# Mutating a minibinder against a DUF1653 domain-containing protein

The target was a DUF1653 domain-containing protein from Burkholderiales. Its binding site lay mainly on strands and adjoining loops, with helices nearby, and mixed aromatic and aliphatic side chains with polar and charged ones. All structures and binding outcomes here were computed from models of the complex, not measured.

Target sequence: MTDHDLPPLNATPPGLYRHYKGGWYEVLDTVRCSETLQGMTLYRALYGGWGWWVRPAAMFGETAEFEGRTQPRFQRHQLTELRLDDRATATALIAHLRGRAMRHGVDLDVALRPPPPEPTTCCGRGCNGCVWDGYYTALGYWRDDALDLLRTATAAPAGPPA

Starting minibinder, 87 residues: DVRVRFDYALYFDPKPKPDDDGPYPVEPFPVEDVRASLDGDRVTVSFTFDGKPRSATAPREQRVFSYSDSTDDGRTLFVRAVYQLRR

Predicted starting complex, target first:
Amino acid sequence: MTDHDLPPLNATPPGLYRHYKGGWYEVLDTVRCSETLQGMTLYRALYGGWGWWVRPAAMFGETAEFEGRTQPRFQRHQLTELRLDDRATATALIAHLRGRAMRHGVDLDVALRPPPPEPTTCCGRGCNGCVWDGYYTALGYWRDDALDLLRTATAAPAGPPA
Amino acid sequence: DVRVRFDYALYFDPKPKPDDDGPYPVEPFPVEDVRASLDGDRVTVSFTFDGKPRSATAPREQRVFSYSDSTDDGRTLFVRAVYQLRR
């Protein structure tokens, strides 16, 4: 049996996702398992060991019950609307945008100023004071600029014929 | 001229079953003899994996090449590469 004889995969949209227990992930692709012929969502943790994982795409998209609530197992987040008010989200955003840019041939460390450095006056617990507000605001500007670069880099080829 | 950069070349060792919801860890795996060519509106990428030549073709405007297959011992291989057309 060849790929030509198989039904199309129901792809998980690539992007930034949050697991219902709070961890950040990015979805990179949906690929076919050779043993089961299922579509498998390929995704990566944006924290801890930064591990790479697959699971059936149907299961990736399911709802889950946790602490009396029912919500998606993984929720996709729009980067322009992402609330930047904690370190885990900031870390995930920076890593995701760097990786996404690189996967489209753009090195953000060359094409853009570095993300703002984290403040050194707090360790992260309860760090919602004025210096951290400034950090997250500056990060938002960095994110917007990175997204503008990605929009340009992922658009149809532009520019005059050579 | 077509340049290729691999995002990943991965496999997963556990053999998933239809009623098992994972997750399954995946590991990076090197590819060798990477070549790419442009023919009209399609890019062909070829490489060696597990001692075997492999290739696939994608539309030039896609910028991304995806490939899946199996190893001789039944593991699933995934490859994703980014390609850029040089001027």
């Amino acid at each position: 049996m060849t790929d030509h004889d198989l039904p199309p995969l129901n792809a998980t949209p690539p992007g930034l996702y949050r697991h219902y227990k709070g961890g950040w992930y990015e979805v990179l692709d949906t690929v076919r398992c050779s043993e089961t012929l299922q579509g498998m969502t390929l995704y990566r943790a944006l924290y801890g060991g930064w591990g790479w994982w697959v699971r059936p795409a149907a299961m990736f998209g399911e709802t889950a019950e946790f602490e009396g609530r029912t919500q998606p197992r993984f929720q996709r987040h729009q980067l322009t609307e992402l609330r930047l008010d904690d370190r885990a989200t900031a870390t995930a955003l920076i890593a995701h945008l760097r990786g996404r840019a690189m996967r489209h041939g753009v090195d953000l460390d060359v094409a853009l100023r570095p993300p703002p450095p984290e403040p050194t006056t707090c360790c992260g617990r309860g760090c919602n004071g004025c210096v951290w507000d400034g950090y997250y605001t500056a990060l938002g500007y960095w994110r917007d600029d990175a997204l503008d670069l990605l929009r340009t880099a992922t658009a149809a080829p532009a520019g005059p014929p050579a | 001229d077509v340049r290729v950069r691999f995002d990943y070349a991965l496999y997963f060792d556990p053999k998933p079953k239809p009623d098992d919801d994972g997750p399954y860890p995946v590991e990076p795996f090197p590819v060798e003899d990477v070549r790419a060519s442009l023919d009209g509106d399609r890019v062909t990428v070829s490489f060696t994996f597990d001692g075997k030549p492999r290739s696939a073709t994608a539309p030039r405007e896609q910028r991304v090449f995806s490939y899946s297959d199996s190893t001789d011992d039944g593991r699933t291989l995934f490859v994703r590469a980014v390609y850029q057309l040089r001027r």

Each design was made from the incumbent, the best binder up to that point, and compared with it.

## Y24R/V26A/F78I

In a binder loop, Y24 lay against target M40 and V54, and V26 against target W52, W53 and V54. On strand 6, F78 touched target V31. Against the starting design, Y24R/V26A/F78I was predicted to give a far better binder, which became the incumbent.

R24 and A26 lost some packing but kept their backbone hydrogen bonds to target V54 and W52, respectively. I78 reached target L42 as well as V31. Branched isoleucine may fit that aliphatic patch better than a flat ring, although no mutation could be credited individually.

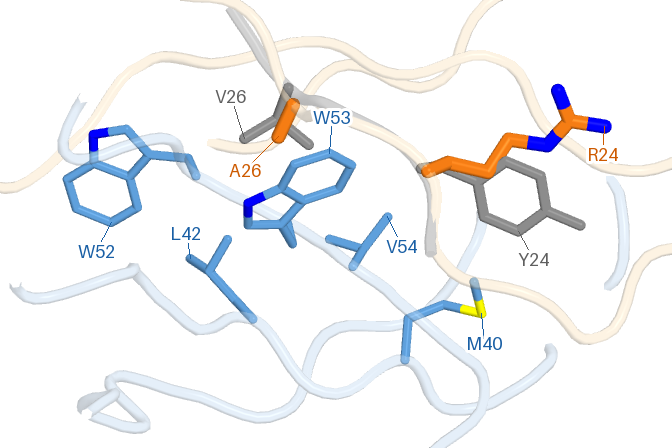
V26A and Y24R beside target M40, L42, W52, W53 and V54, with old side chains gray, new ones orange and target residues blue. Dashes in these pictures mark polar contacts in a single prediction; the text follows the consensus of the predictions, so the two can differ.

## R24Y

Binder R24 held target V54 through a backbone hydrogen bond. Compared with the incumbent, R24Y was predicted to roughly preserve affinity, and it was not adopted.

Tyrosine regained packing on target M40 and V54 and kept the bond. The shared backbone contact probably mattered more than the side chain, suggesting that the earlier gain came from V26A, F78I or both.

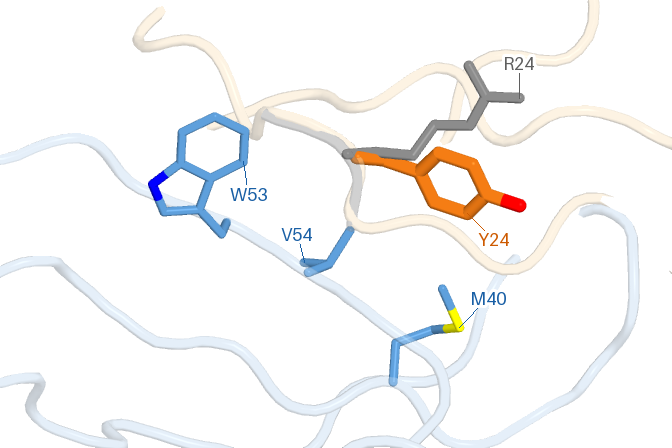
R24Y with target M40, W53 and V54.

## P23S

P23, in the same binder loop, rested on target W53 and R55. The binder bearing P23S was predicted to engage the target more tightly than the incumbent, and replaced it.

Serine only grazed the target, but the backbone of binder D21 gained a hydrogen bond to target R55, while binder S70 lost one to target S34. Removing proline's rigid ring may have let the loop settle more favorably.

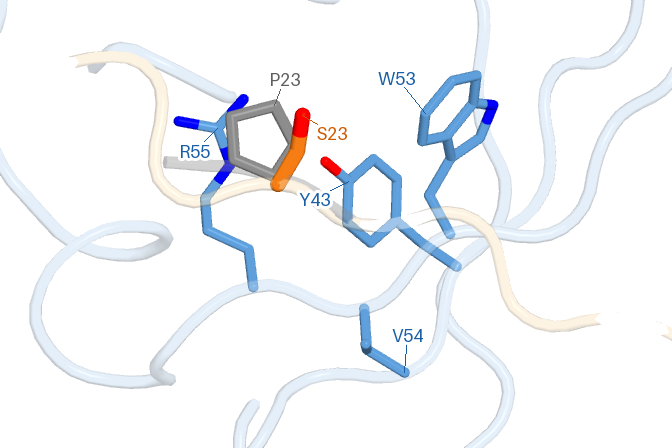
P23S with target Y43, W53, V54 and R55.

## D7V

D7, on binder strand 1, leaned against target R103. With D7V, the modelled complex seemed about as tightly bound, and the incumbent stayed.

Valine also touched R103, while binder R5 exchanged hydrogen bonds to the backbone of target M102 and R103 for packing on M102. A negative charge at position 7 thus appeared dispensable.

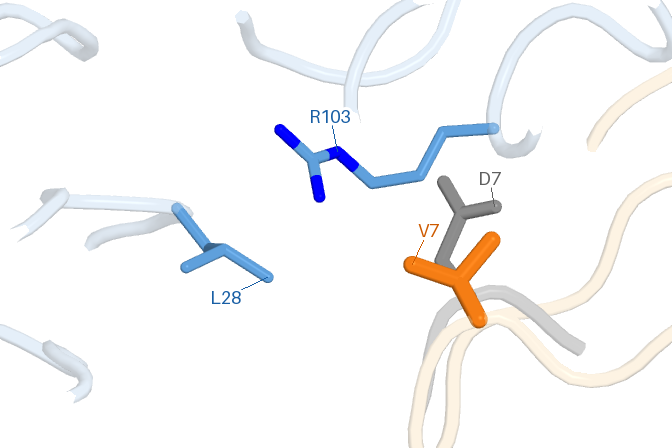
D7V with target L28 and R103.

## R5E/Y8E/D21E/P25I

On binder strand 1, R5 hydrogen-bonded to the backbone of target M102 and R103, and Y8 bonded to target D29 while contacting L42 and W52. In the loop, D21 formed a salt bridge with target R55, and P25 touched target W53. Relative to the incumbent, R5E/Y8E/D21E/P25I made the predicted interaction much weaker and was discarded.

The binder could not be placed reliably. One plausible cause was Y8E, which removed a ring from a hydrophobic patch and would put a negative charge beside target D29.

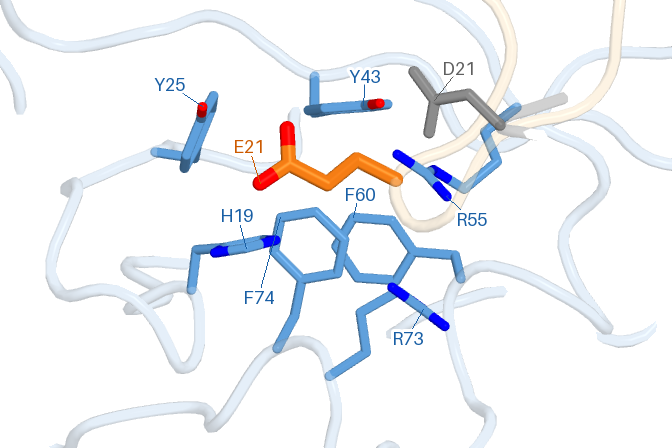
D21E, laid onto the earlier design's pose, with target H19, Y25, Y43, R55, F60, R73 and F74.

## A26R/D69N/R80G

Binder A26 sat against target W52, and D69 on strand 5 brushed target S34. R80 on strand 6 formed a salt bridge with target D29 and bonded to the backbone of target L28. The prediction suggested that A26R/D69N/R80G might render the binder far less potent at binding than the incumbent, which was retained.

No dependable pose emerged. Glycine cannot form that salt bridge and tends to destabilize strands, while arginine may have crowded position 26.

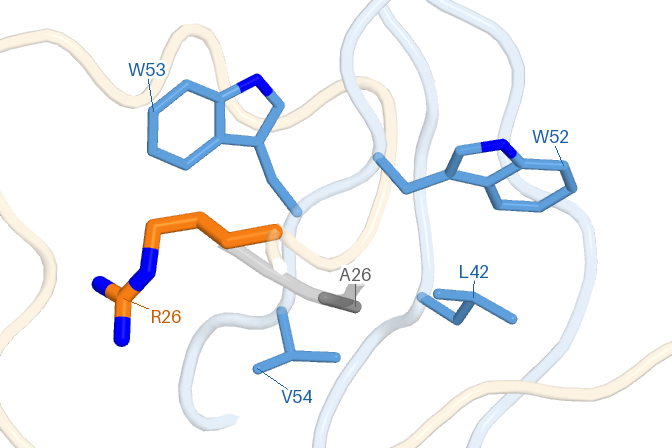
A26R, laid onto the earlier design's pose, with target L42, W52, W53 and V54.

## D7H/L10F/P25V/S70F

Binder D7 touched target R103, L10 on strand 1 nestled against target L42 and W52, P25 met target W53, and S70 on strand 5 skimmed target S34. Against the incumbent, D7H/L10F/P25V/S70F was predicted to yield a much poorer binder, and it was dropped.

H7 made no lasting contact, V25 stayed on W53, and F70 lay against S34. F10 additionally reached target L28, but binder Y8 lost target L42. The larger ring may have displaced its neighbor, though its effect was not isolated.

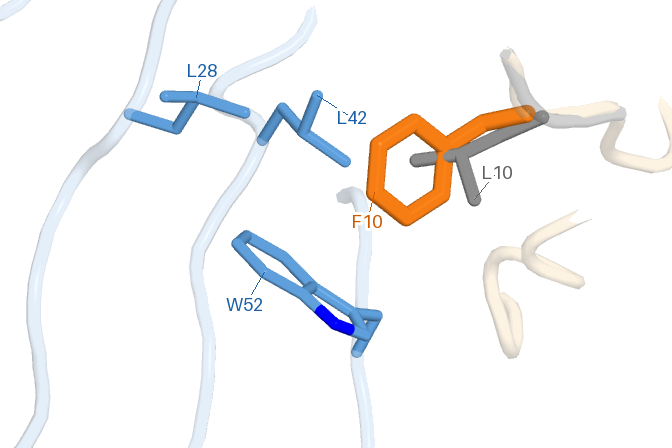
L10F with target L28, L42 and W52.

## F12M/S23D/R80K

F12, on binder strand 1, covered target C33, M40 and V54. Binder S23 lightly touched the area around target R55, and R80 paired with target D29. Compared with the incumbent, F12M/S23D/R80K was predicted to reduce affinity sharply and was set aside.

The binder's position was uncertain. Flexible methionine may have filled the hydrophobic patch less well than phenylalanine, or aspartate may have disturbed the loop.

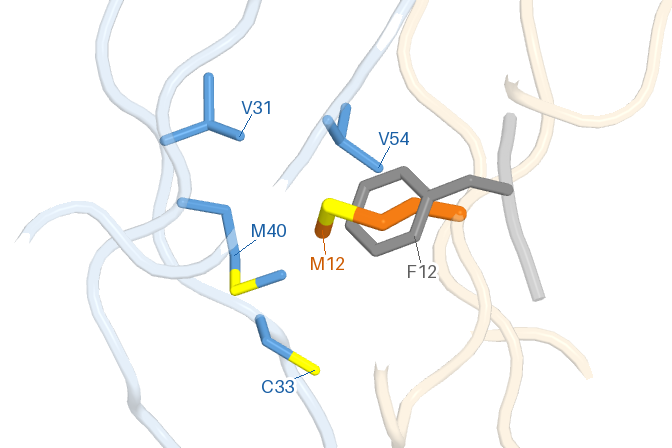
F12M with target V31, C33, M40 and V54.

## R5V/F6K/G22D/R24H

Binder R5 bonded to the backbone of target M102 and R103, while its neighbor F6 had no stable contact. In the loop, G22 grazed target M59 and nearby residues, and R24 held target V54. The binder bearing R5V/F6K/G22D/R24H was predicted to engage the target far less tightly, so the incumbent stood.

V5 and K6 made no persistent contact, D22 touched M59, and H24 kept the backbone bond. Losing R5's bonds seemed an insufficient explanation, since D7V had lost them harmlessly. Replacing glycine might have strained the loop, or F6 might have supported the fold.

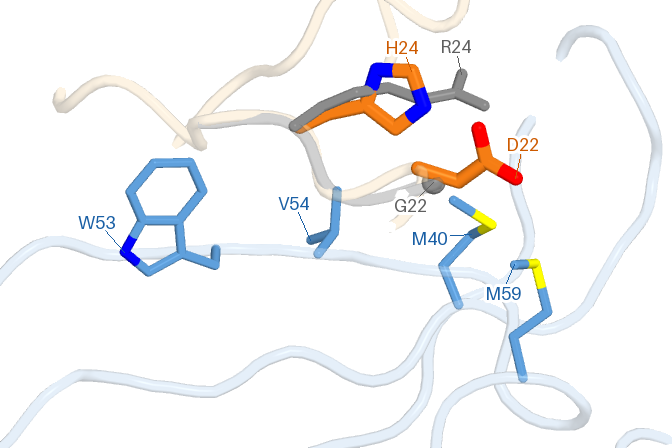
R24H and G22D with target M40, W53, V54 and M59.

## A26M/G74N/V82Y

Binder A26 contacted target W52, while on strand 6, G74 and V82 only just reached target E35 and R103, respectively. With A26M/G74N/V82Y, the modelled complex seemed much more loosely bound than the incumbent's, and the mutations were not kept.

M26 spread across target L42, W52, W53 and V54, but binder L10 lost L42. N74 remained marginal, and Y82 had no steady partner. Bulk at position 26 may have competed with existing packing, though the other mutations could have contributed.

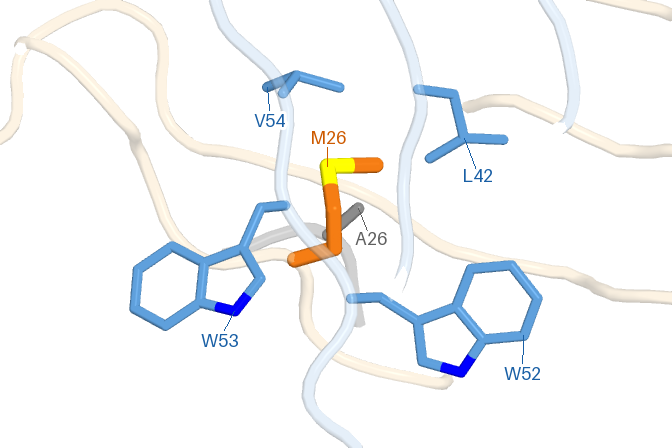
A26M with target L42, W52, W53 and V54.

## R80K

Besides contacting target D29 and L28, binder R80 lay near the like charge of target R103. Relative to the incumbent, R80K made the predicted interaction neither clearly stronger nor weaker, and was not carried forward.

Lysine kept the D29 salt bridge and lost the L28 bond, while binder S68 gained a hydrogen bond to the backbone of target R32. Either positive side chain apparently sufficed, pointing to F12M or S23D as the likelier liability in F12M/S23D/R80K.

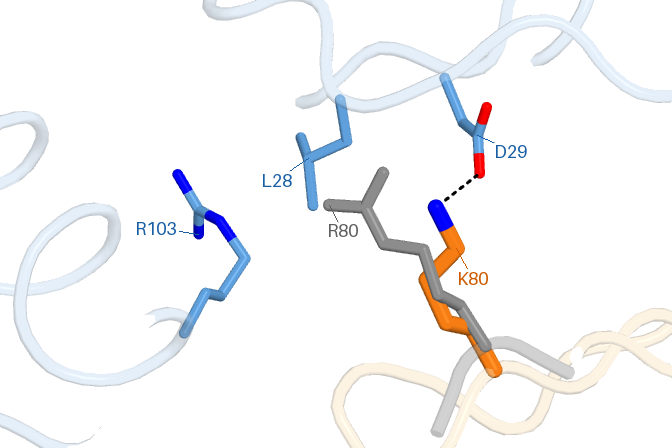
R80K with target L28, D29 and R103.

## D7Q/D69H/T76Y

Binder D7 touched target R103, and D69 skirted target S34. T76, on strand 6, fitted against target C33 and S34, hydrogen-bonding to the serine's side chain and backbone. The model indicated that D7Q/D69H/T76Y might render the binder much less potent at binding, leaving the incumbent in place.

No convincing binding arrangement was found. Tyrosine carries its hydroxyl much farther out than threonine, so T76Y may have broken those close bonds.

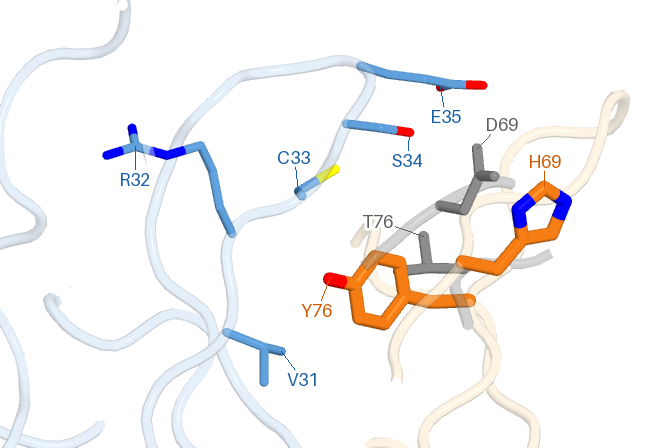
T76Y and D69H with target V31, R32, C33, S34 and E35.

## P30T/E61K/R63G/Y67L

Binder loop residues P30 and E61, and Y67 on strand 5, had no sustained target contact. R63, also in a loop, grazed target P157. Against the incumbent, P30T/E61K/R63G/Y67L was predicted to produce a better binder, and it became the new incumbent.

None of the new residues touched the target consistently. Binder S68 gained a bond to the backbone of target R32 and R80 lost its bond to L28, but R80K had made that exchange without benefit. The contacts did not explain the gain.

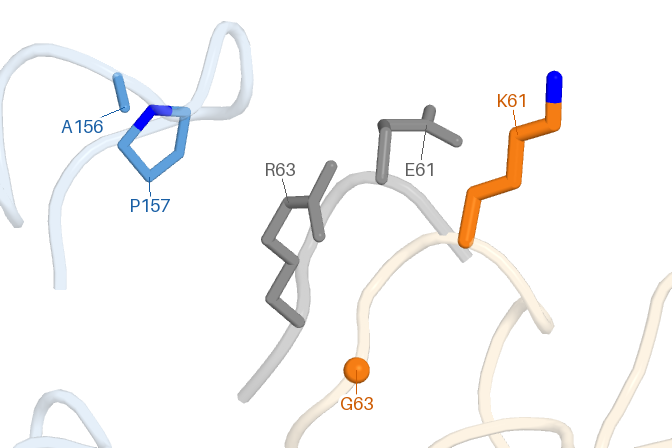
R63G and E61K with target A156 and P157.

## R5I/L10R/D21H/R24Y

Binder R5 now only brushed target M102 and R103. L10 contacted target L42 and W52, D21 paired with target R55, and R24 rested on target M40 and V54. Compared with the incumbent, R5I/L10R/D21H/R24Y was predicted to reduce affinity greatly and was rejected.

The binder shifted, and I5 had no stable contact. R10 lost L42, H21 kept a backbone hydrogen bond but not the salt bridge, and Y24 still held V54. Since R24Y alone had been neutral earlier, the charge introduced at hydrophobic position 10 and the lost salt bridge were likelier causes.

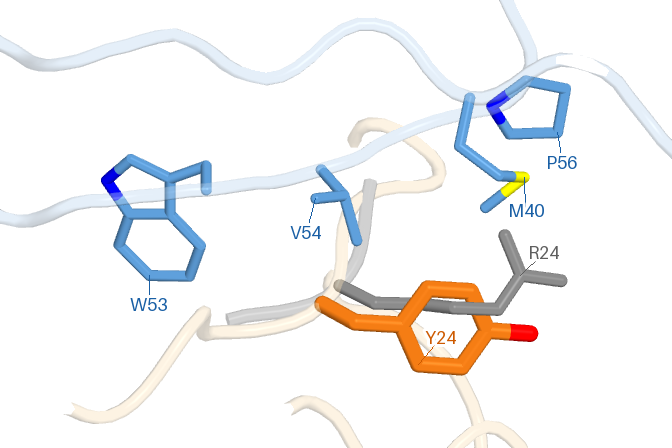
R24Y with target M40, W53, V54 and P56.

## L10F/G74M/R75N

Binder L10 lay against target L42 and W52, while G74 and R75 on strand 6 lightly touched target E35 and S34, respectively. The binder bearing L10F/G74M/R75N was predicted to engage the target far less tightly than the incumbent, which remained.

Its placement was unreliable. Phenylalanine may again have crowded position 10, or the other mutations may have distorted the strand leading to binder T76.

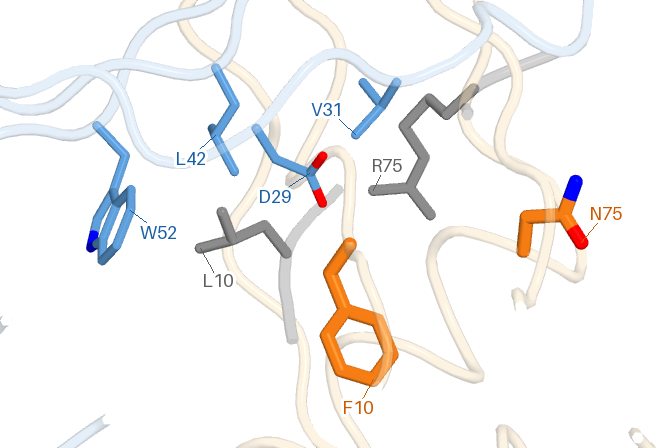
L10F and R75N, laid onto the earlier design's pose, with target D29, V31, L42 and W52.

## What this target wants from a binder

The overall best design carried P23S/Y24R/V26A/P30T/E61K/R63G/Y67L/F78I. It had a confidently modelled interface and was predicted to bind far better than the start.

Final sequence: DVRVRFDYALYFDPKPKPDDDGSRPAEPFTVEDVRASLDGDRVTVSFTFDGKPRSATAPRKQGVFSLSDSTDDGRTLIVRAVYQLRR

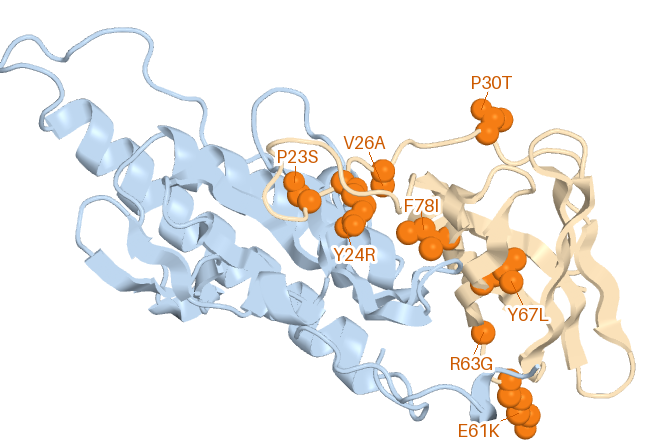
The final complex, with the target pale blue, the binder pale orange and side chains that differ from the start as orange spheres.

The predictions favored a hydrophobic center, with aromatic binder Y8 and F12 and aliphatic L10 and I78 covering target V31, C33, M40, L42, W52 and V54. Beside it, the binder loop made backbone hydrogen bonds to target W52 and V54. Serine was preferred to proline at position 23, position 24 accepted arginine or tyrosine, and small alanine suited position 26.

Around the edge, the favored designs kept acidic binder D21 against target R55, compact T76 bonded to target S34, and a positive charge at position 80 facing target D29. Binder position 7 tolerated valine.

The predictions argued against charge at binder positions 8 and 10, bulk at 10, 26 and 76, and removing F12's ring or either salt bridge. These cautions are tentative, because each came from designs carrying several mutations.